RKP is an E3 ubiquitin-protein ligase from Arabidopsis thaliana. The site considered here was a patch of strands and loops in which aromatic and aliphatic side chains lay among charged and polar ones. The binder was a nanobody (VHH) of 123 residues.

Target sequence: KLHGDLDVSVSQREGISVVHHGVGPPIVGLEEFSICGDIRIVKPPLVLESLALFSSARANACIWKGKWMYEVALETSGIQQLGWATLACPFTDQKGVGDADDSYAFDGRRVSKWNKEAEPYGQSWVAGDVIGCCIDLNCDEIYFYRNGVSLGAAFTGIRKLGPGFGYYPAISLSQGERCELNFGAYPF

Starting binder sequence: QVQLQESGGGLVQAGGSLRLSCTTSGFDFQHHAFSWFRQAPGEEREFVGAISWSGGETDYADSVKGRFTISRDNAKNTFYLQMNSLKTEDTAVYYCAADRGSEYTSPSEYDYWGQGTQVTVSS

Structure prediction before any mutation:
């Protein structure tokens, strides 16, 4: 039985993904054709830098059931909005992850969580930090880690989506912000 | 399209008060820090004061501390400059500016600007 929540899938390396509870390729990467703004991409490893004032991107895989985690290694410490979004979530030059009802983000520069509006959450971040971005659709929660330490549940009661309609890893970056993404292809 | 529009400028006697407004549209107001700058004829644009994205932090130029107060109203997409105890030296065109994230004292850091409103303080 393919069970194994994302915690099992996160232990899979060398390009194995968690698509059995979602839709996506065996090796999860960035969906480059849907980038809003302008992102410079360097791989390997997968490093993103926003060249526009505000840029947003999604992974090319989602889940609708189970647990999934990805990590963001911060190379800069300014405004980034890290989290989860549906495919339909509108990204514009003014709106990114966490700015609409169907997306959820953590922002450690402003020490806030975002789902349409801000609420205090988490801890401030610095360059070199690794942010764990977690979704648990068994418990309908989104939560984050900083350097392996839980920041607590950020969102509860998140809306469940059916097969083929799930949550994607998604990030937004202010101009000049850089980060390295790990969707599970490399050790955490 | 992002727009910032100042209003409330005019002529006022020294010692008087005036309130400027900056109404915004075309971006997500709650994400942005806001600042007021001013420019007298023949001078460079100078920082007056700023308010953080959350409204929890403000900063002011020394020349206006204690006399000017910045506030924001997210429900109205508007931020304000209350100017009290005005001096003739406060005469200038006042500009509002916005940046996603942080407030700064340097004009070069701001992405968005209004067109300005004239404040004239008579003796």
């Amino acid at each position: 039985k393919l069970h194994g929540d994302l915690d099992v899938s996160v232990s899979q390396r060398e390009g194995i993904s968690v698509v059995h509870h979602g839709v996506g390729p065996p090796i999860v990467g960035l969906e480059e054709f849907s980038i809003c703004g302008d992102i410079r991409i360097v791989k390997p490893p997968l490093v993103l830098e926003s060249l526009a004032l505000f840029s947003s991107a999604r992974a090319n895989a989602c889940i609708w059931k189970g647990k999934w985690m990805y990590e963001v290694a911060l190379e800069t410490s300014g405004i980034q909005q890290l989290g989860w979004a549906t495919l339909a979530c509108p990204f514009t030059d003014q709106k990114g992850v966490g700015d609409a009802d169907d997306s959820y983000a953590f922002d450690g520069r402003r020490v806030s969580k975002w789902n349409k509006e801000a609420e205090p959450y988490g801890q401030s971040w610095v360059a070199g930090d690794v942010i764990g971005c977690c979704i648990d659709l068994n418990c309908d929660e989104i939560y984050f880690y900083r350097n392996g330490v839980s920041l607590g549940a950020a969102f509860t009661g998140i809306r469940k989506l059916g097969p083929g309609f799930g949550y994607y890893p998604a990030i937004s970056l202010s101009q000049g912000e850089r980060c390295e993404l790990n969707f599970g292809a490399y050790p955490f | 399209q992002v727009q910032l529009q100042e209003s409330g400028g005019g002529l006022v006697q020294a010692g008087g008060s005036l309130r400027l407004s900056c109404t915004t549209s075309g971006f997500d107001f709650q994400h942005h820090a806001f600042s007021w700058f001013r420019q007298a004829p023949g001078e460079e644009r100078e920082f007056v004061g700023a308010i953080s994205w959350s409204g929890g932090e403000t900063d002011y130029a020394d020349s206006v501390k204690g006399r000017f107060t910045i506030s924001r109203d997210n429900a109205k997409n508007t931020f304000y400059l209350q100017m009290n105890s005005l001096k003739t030296e406060d005469t200038a065109v006042y500009y509002c500016a916005a940046d996603r994230g942080s407030e700064y004292t340097s004009p070069s850091e701001y992405d968005y600007w209004g067109q300005g409103t004239q404040v004239t303080v008579s003796s």

All structures and effects on binding were estimates from a computational model, plausible but never measured. Residues are numbered sequentially along each chain, not by an antibody scheme.

In the starting model, all three complementarity-determining regions (CDRs) of the binder met the target. CDR1 ran from target Q94 and K95 across to W114, CDR2 lay against R110, W114 and A118, and CDR3 reached L53, F54, Q81, Q94 and D99. Each step made one swap in the template, meaning the best design up to that point.

## Step 1: W53→Q

Relative to the template, W53→Q made the predicted interaction with the target far weaker. The CDR2 tryptophan had rested against target R110, W114 and A118, and with glutamine the binder could not be placed reliably. An indole ring offers a broad surface to aromatic and arginine side chains, which a small polar amide probably could not replace. W53 was retained.

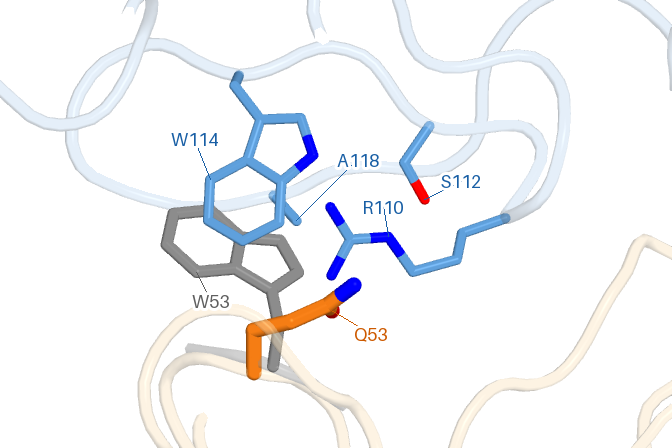
W53→Q near target R110, S112, W114 and A118, with the old binder laid onto the new pose, the old side chain gray, the new one orange and target residues blue. Dashes in these pictures mark polar contacts in a single prediction; a bond that most other predictions lack is treated as absent in the text.

## Step 2: Q30→R

With Q30→R in the binder, computed binding worsened. This CDR1 glutamine had leaned on target W114 and hydrogen-bonded to the backbone of K116. The arginine variant gave no dependable pose, so the cause was uncertain, although its bulky guanidinium group may have fitted poorly there. The template was unchanged.

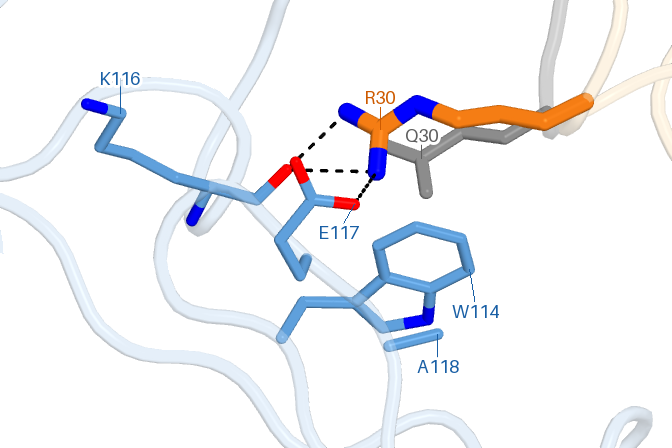
Q30→R beside target W114, K116, E117 and A118.

## Step 3: R100→Y

R100→Y made the binder far inferior to the template in predicted binding. From CDR3, the arginine had contacted target F54, hydrogen-bonded to Q81 and the backbone of Q94, and formed a salt bridge with D99, despite the nearby positive charge of R110. With tyrosine, the model found no convincing arrangement. A rigid, neutral ring presumably could not reproduce that polar network, and R100 stayed.

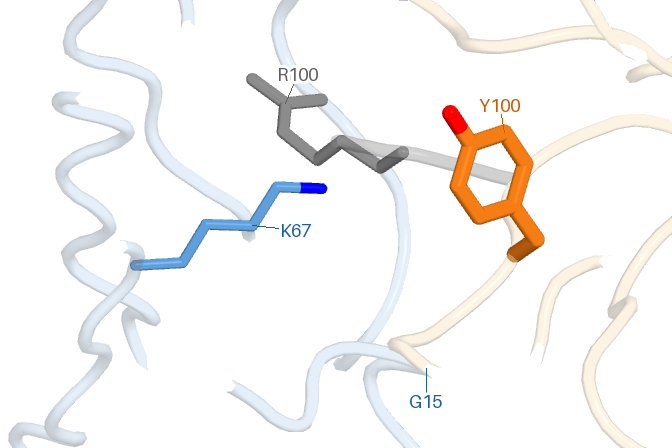
R100→Y, with the old binder laid onto the new pose and target G15 and K67 drawn.

## Step 4: Q30→K

Q30→K was predicted to render the binder slightly more potent at binding the target. The lysine kept the contact with target W114 and added one with E117, although it lacked the hydrogen bond to K116 in this model and brought its charge near K95. Elsewhere, binder W53 gained contact with target S112.

Since arginine had fared worse, positive charge alone did not explain the gain. Lysine's slimmer chain may have lain more easily along the target's tryptophan. K30 entered the template.

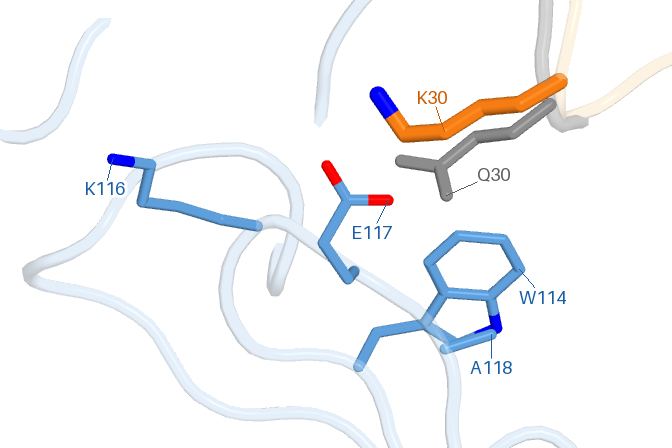
Q30→K with target W114, K116, E117 and A118.

## Step 5: D111→M

Introduced into the template, D111→M produced a loss in modelled binding. The CDR3 aspartate had only grazed target L53, and methionine, though hydrophobic like leucine, found no lasting contact. The contact between binder W53 and target S112 also disappeared. These small differences did not clearly explain the loss. D111 was kept.

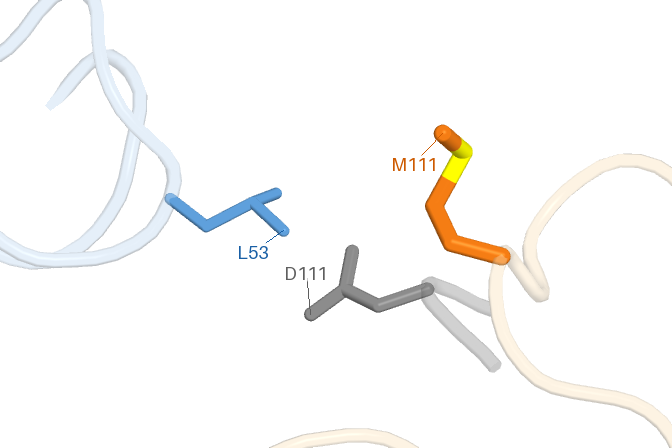
D111→M near target L53.

## Step 6: H32→A

H32→A, within CDR1, strongly disfavored predicted binding. The histidine had merely brushed target Q94, yet the alanine variant could not be positioned with confidence. So light a contact hardly accounted for so large an effect. One possibility was that the ring filled space that helped hold the binding loops in shape. The swap was discarded.

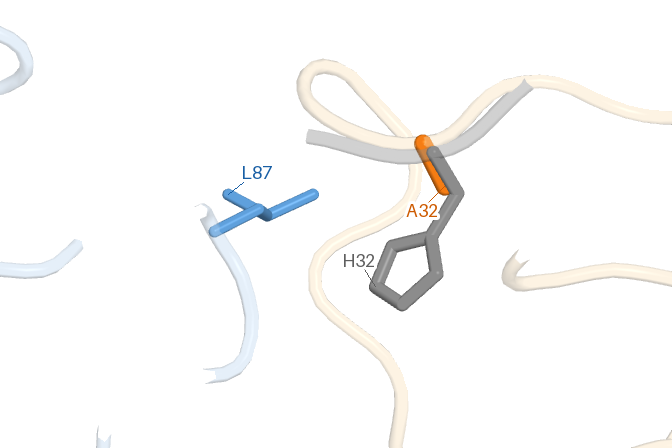
H32→A, with the old binder superimposed on the new pose and target L87 drawn.

## Step 7: D28→E

Relative to the template, D28→E made the computed interaction neither appreciably stronger nor weaker. The longer CDR1 side chain preserved the salt bridge with target K95, lay against that lysine, and no longer sat close to the like charge of D99.

Meanwhile, binder R100 lost its bonds to target D99 and the Q94 backbone, and binder W53 lost touch with target S112. Local gains and more distant losses may have cancelled. D28 remained.

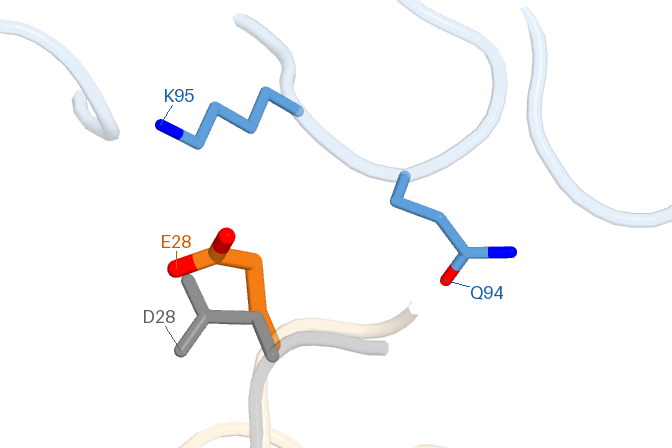
D28→E next to target Q94 and K95.

## Step 8: H32→Y

With H32→Y in the binder, predicted binding improved greatly. Where histidine had scarcely reached target Q94, tyrosine both pressed against it and hydrogen-bonded to it. Binder V2 and D28 also came into contact with Q94, and D28 added a hydrogen bond from its backbone. Binder F27 gave up its contact with Q94, as did W53 with target S112.

Tyrosine preserved the ring that alanine had removed and extended it with a hydroxyl group, which probably let CDR1 settle more closely around the target's glutamine. Y32 joined K30 in the template.

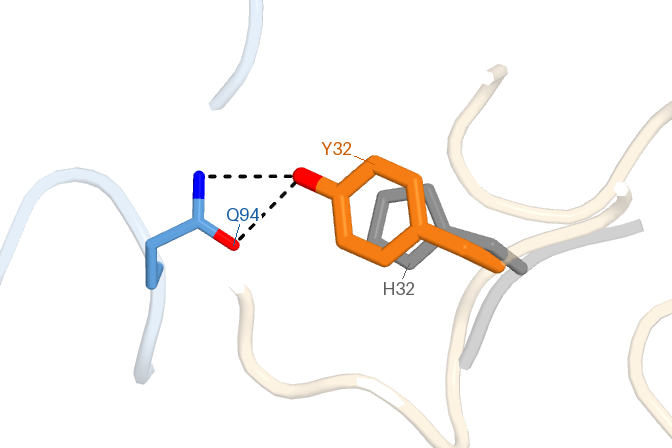
H32→Y beside target Q94.

## Step 9: S102→Q

S102→Q left the binder on par with the template in expected binding. The CDR3 serine had made no consistent contact, whereas glutamine reached far enough to hydrogen-bond to target R109. However, binder V2 lost contact with target Q94, and binder K30 lost a hydrogen bond to the target K116 backbone that it had by then acquired. A surface hydrogen bond competes with water, so the new one may have been worth little. The swap was not adopted.

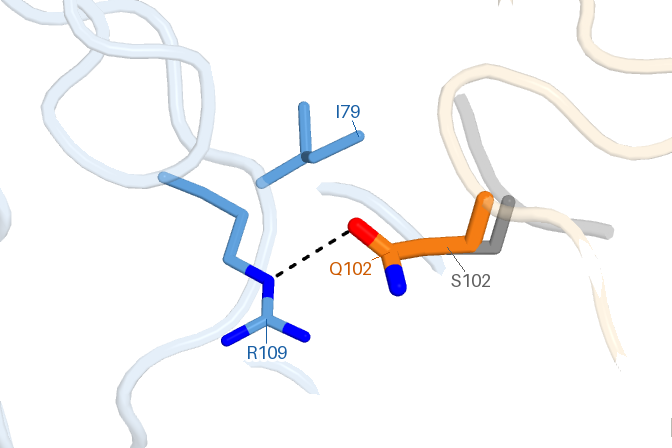
S102→Q near target I79 and R109.

## Step 10: D28→N

D28→N was predicted to leave the binder about equally potent at binding. Removing the charge ended both the salt bridge with target K95 and the like-charge pairing with D99. Asparagine kept the contacts with target Q94 and added a hydrogen bond to its backbone.

Binder K30 traded its packing against target E117 for a salt bridge and no longer lay near K95. Binder R100 gained contact with target I79, while V2 lost contact with Q94. These exchanges apparently balanced, suggesting that a negative charge at position 28 was dispensable. The template kept D28.

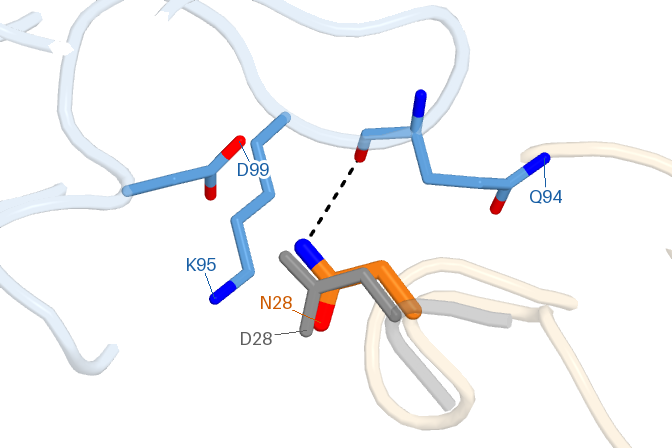
D28→N with target Q94, K95 and D99.

## Step 11: S102→L

Introduced into the template, S102→L produced a gain in predicted binding. Leucine nestled against target I79 and R109, where serine had found no regular partner, and only the contact of binder V2 with target Q94 was lost. Isoleucine and the aliphatic stem of arginine can together present a nonpolar surface. Covering it was probably worth more than the hydrogen bond that glutamine had offered. L102 was carried forward.

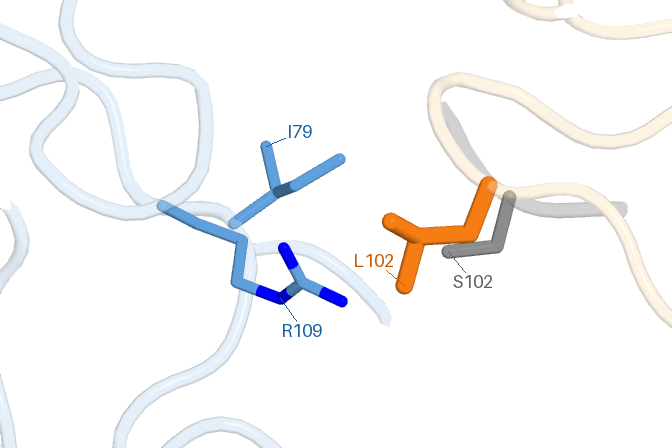
S102→L near target I79 and R109.

## Step 12: R100→S

R100→S, within CDR3, heavily disfavored modelled binding. The arginine had still engaged target F54, Q81, Q94 and D99, and the serine variant yielded no trustworthy pose. Since both a large and a small neutral replacement had fared badly, the position appeared to need arginine's combination of reach, charge and hydrogen-bond donors. R100 was retained.

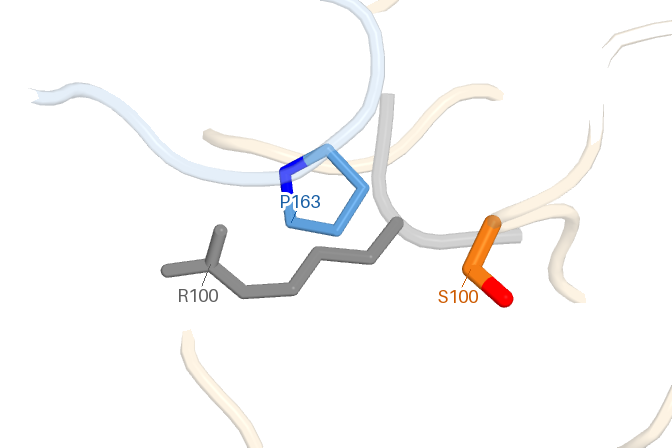
R100→S, with the old binder overlaid on the new pose and target P163 drawn.

## Step 13: K30→F

Relative to the template, K30→F made the predicted interaction weaker. The lysine had lain on target W114 and hydrogen-bonded to the K116 backbone, albeit near the like charge of K95. Phenylalanine did not stack on the tryptophan or keep any other stable contact. Its rigid ring seemingly could not follow the path of the flexible chain, and K30 stayed.

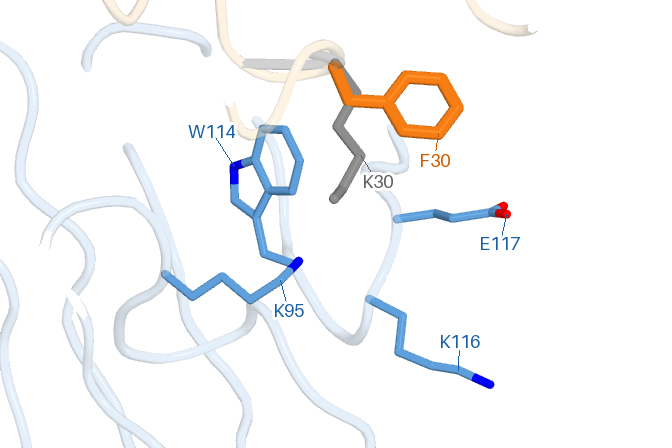
K30→F with target K95, W114, K116 and E117.

## Step 14: K30→E

With K30→E in the binder, computed binding worsened. Glutamate still touched target W114, but hydrogen-bonded to the backbone of A118 instead of K116, and binder D28 lost its packing against target K95. Removing the like charge near K95 thus brought no net benefit, perhaps because an acidic group was ill suited to the neighborhood of target E117. The swap was set aside.

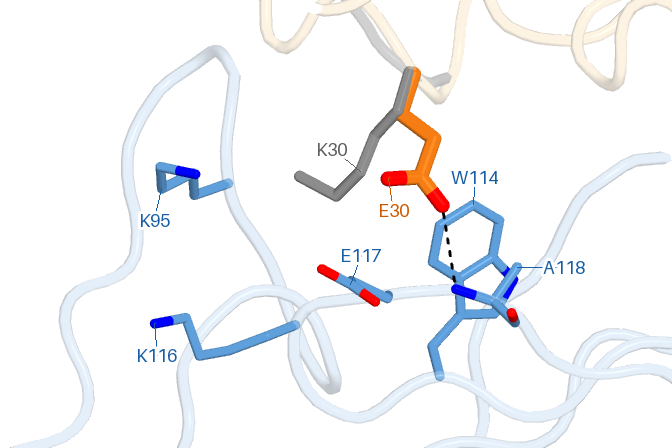
K30→E with target K95, W114, K116, E117 and A118.

## The resulting design

The best design of the series carried Q30→K/H32→Y/S102→L. It ranked far above the start in predicted binding, and its interface was modelled with confidence.

Final binder sequence: QVQLQESGGGLVQAGGSLRLSCTTSGFDFKHYAFSWFRQAPGEEREFVGAISWSGGETDYADSVKGRFTISRDNAKNTFYLQMNSLKTEDTAVYYCAADRGLEYTSPSEYDYWGQGTQVTVSS

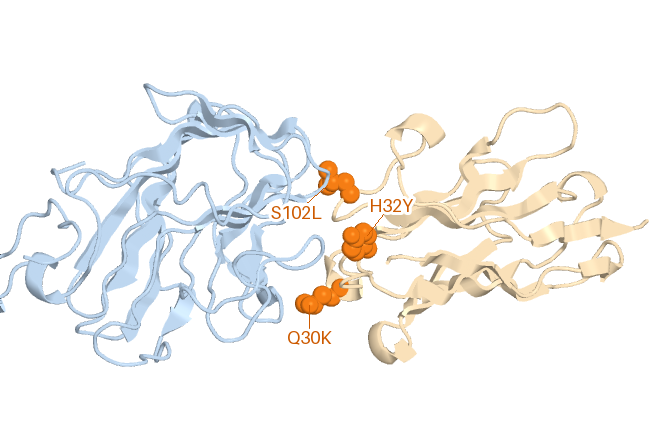
The whole final complex, with the target pale blue, the binder pale orange and the side chains that differ from the start shown as orange spheres.

## What the target asked of a binder

The predictions favored an interface built on three binder residues: a broad aromatic W53 against target R110 and W114, a long, charged R100 among target F54, Q81, Q94 and D99, and Y32, whose ring and hydroxyl suited target Q94. Binder H31 hydrogen-bonded to target D99 and R110, but was never varied, so its importance remained untested.

Around this core, the predictions preferred a hydrophobic leucine at binder position 102, covering target I79 and R109. At position 30 they favored a slender, flexible side chain along target W114, with lysine slightly ahead of glutamine. Position 28 accepted aspartate, glutamate or asparagine about equally.

The binder swaps that the predictions argued against most strongly were glutamine at 53, alanine at 32, and tyrosine or serine at 100. They also disfavored arginine, phenylalanine or glutamate at 30 and methionine at 111. As positions 32 and 111 illustrated, a residue that made little contact with the target was not necessarily safe to replace.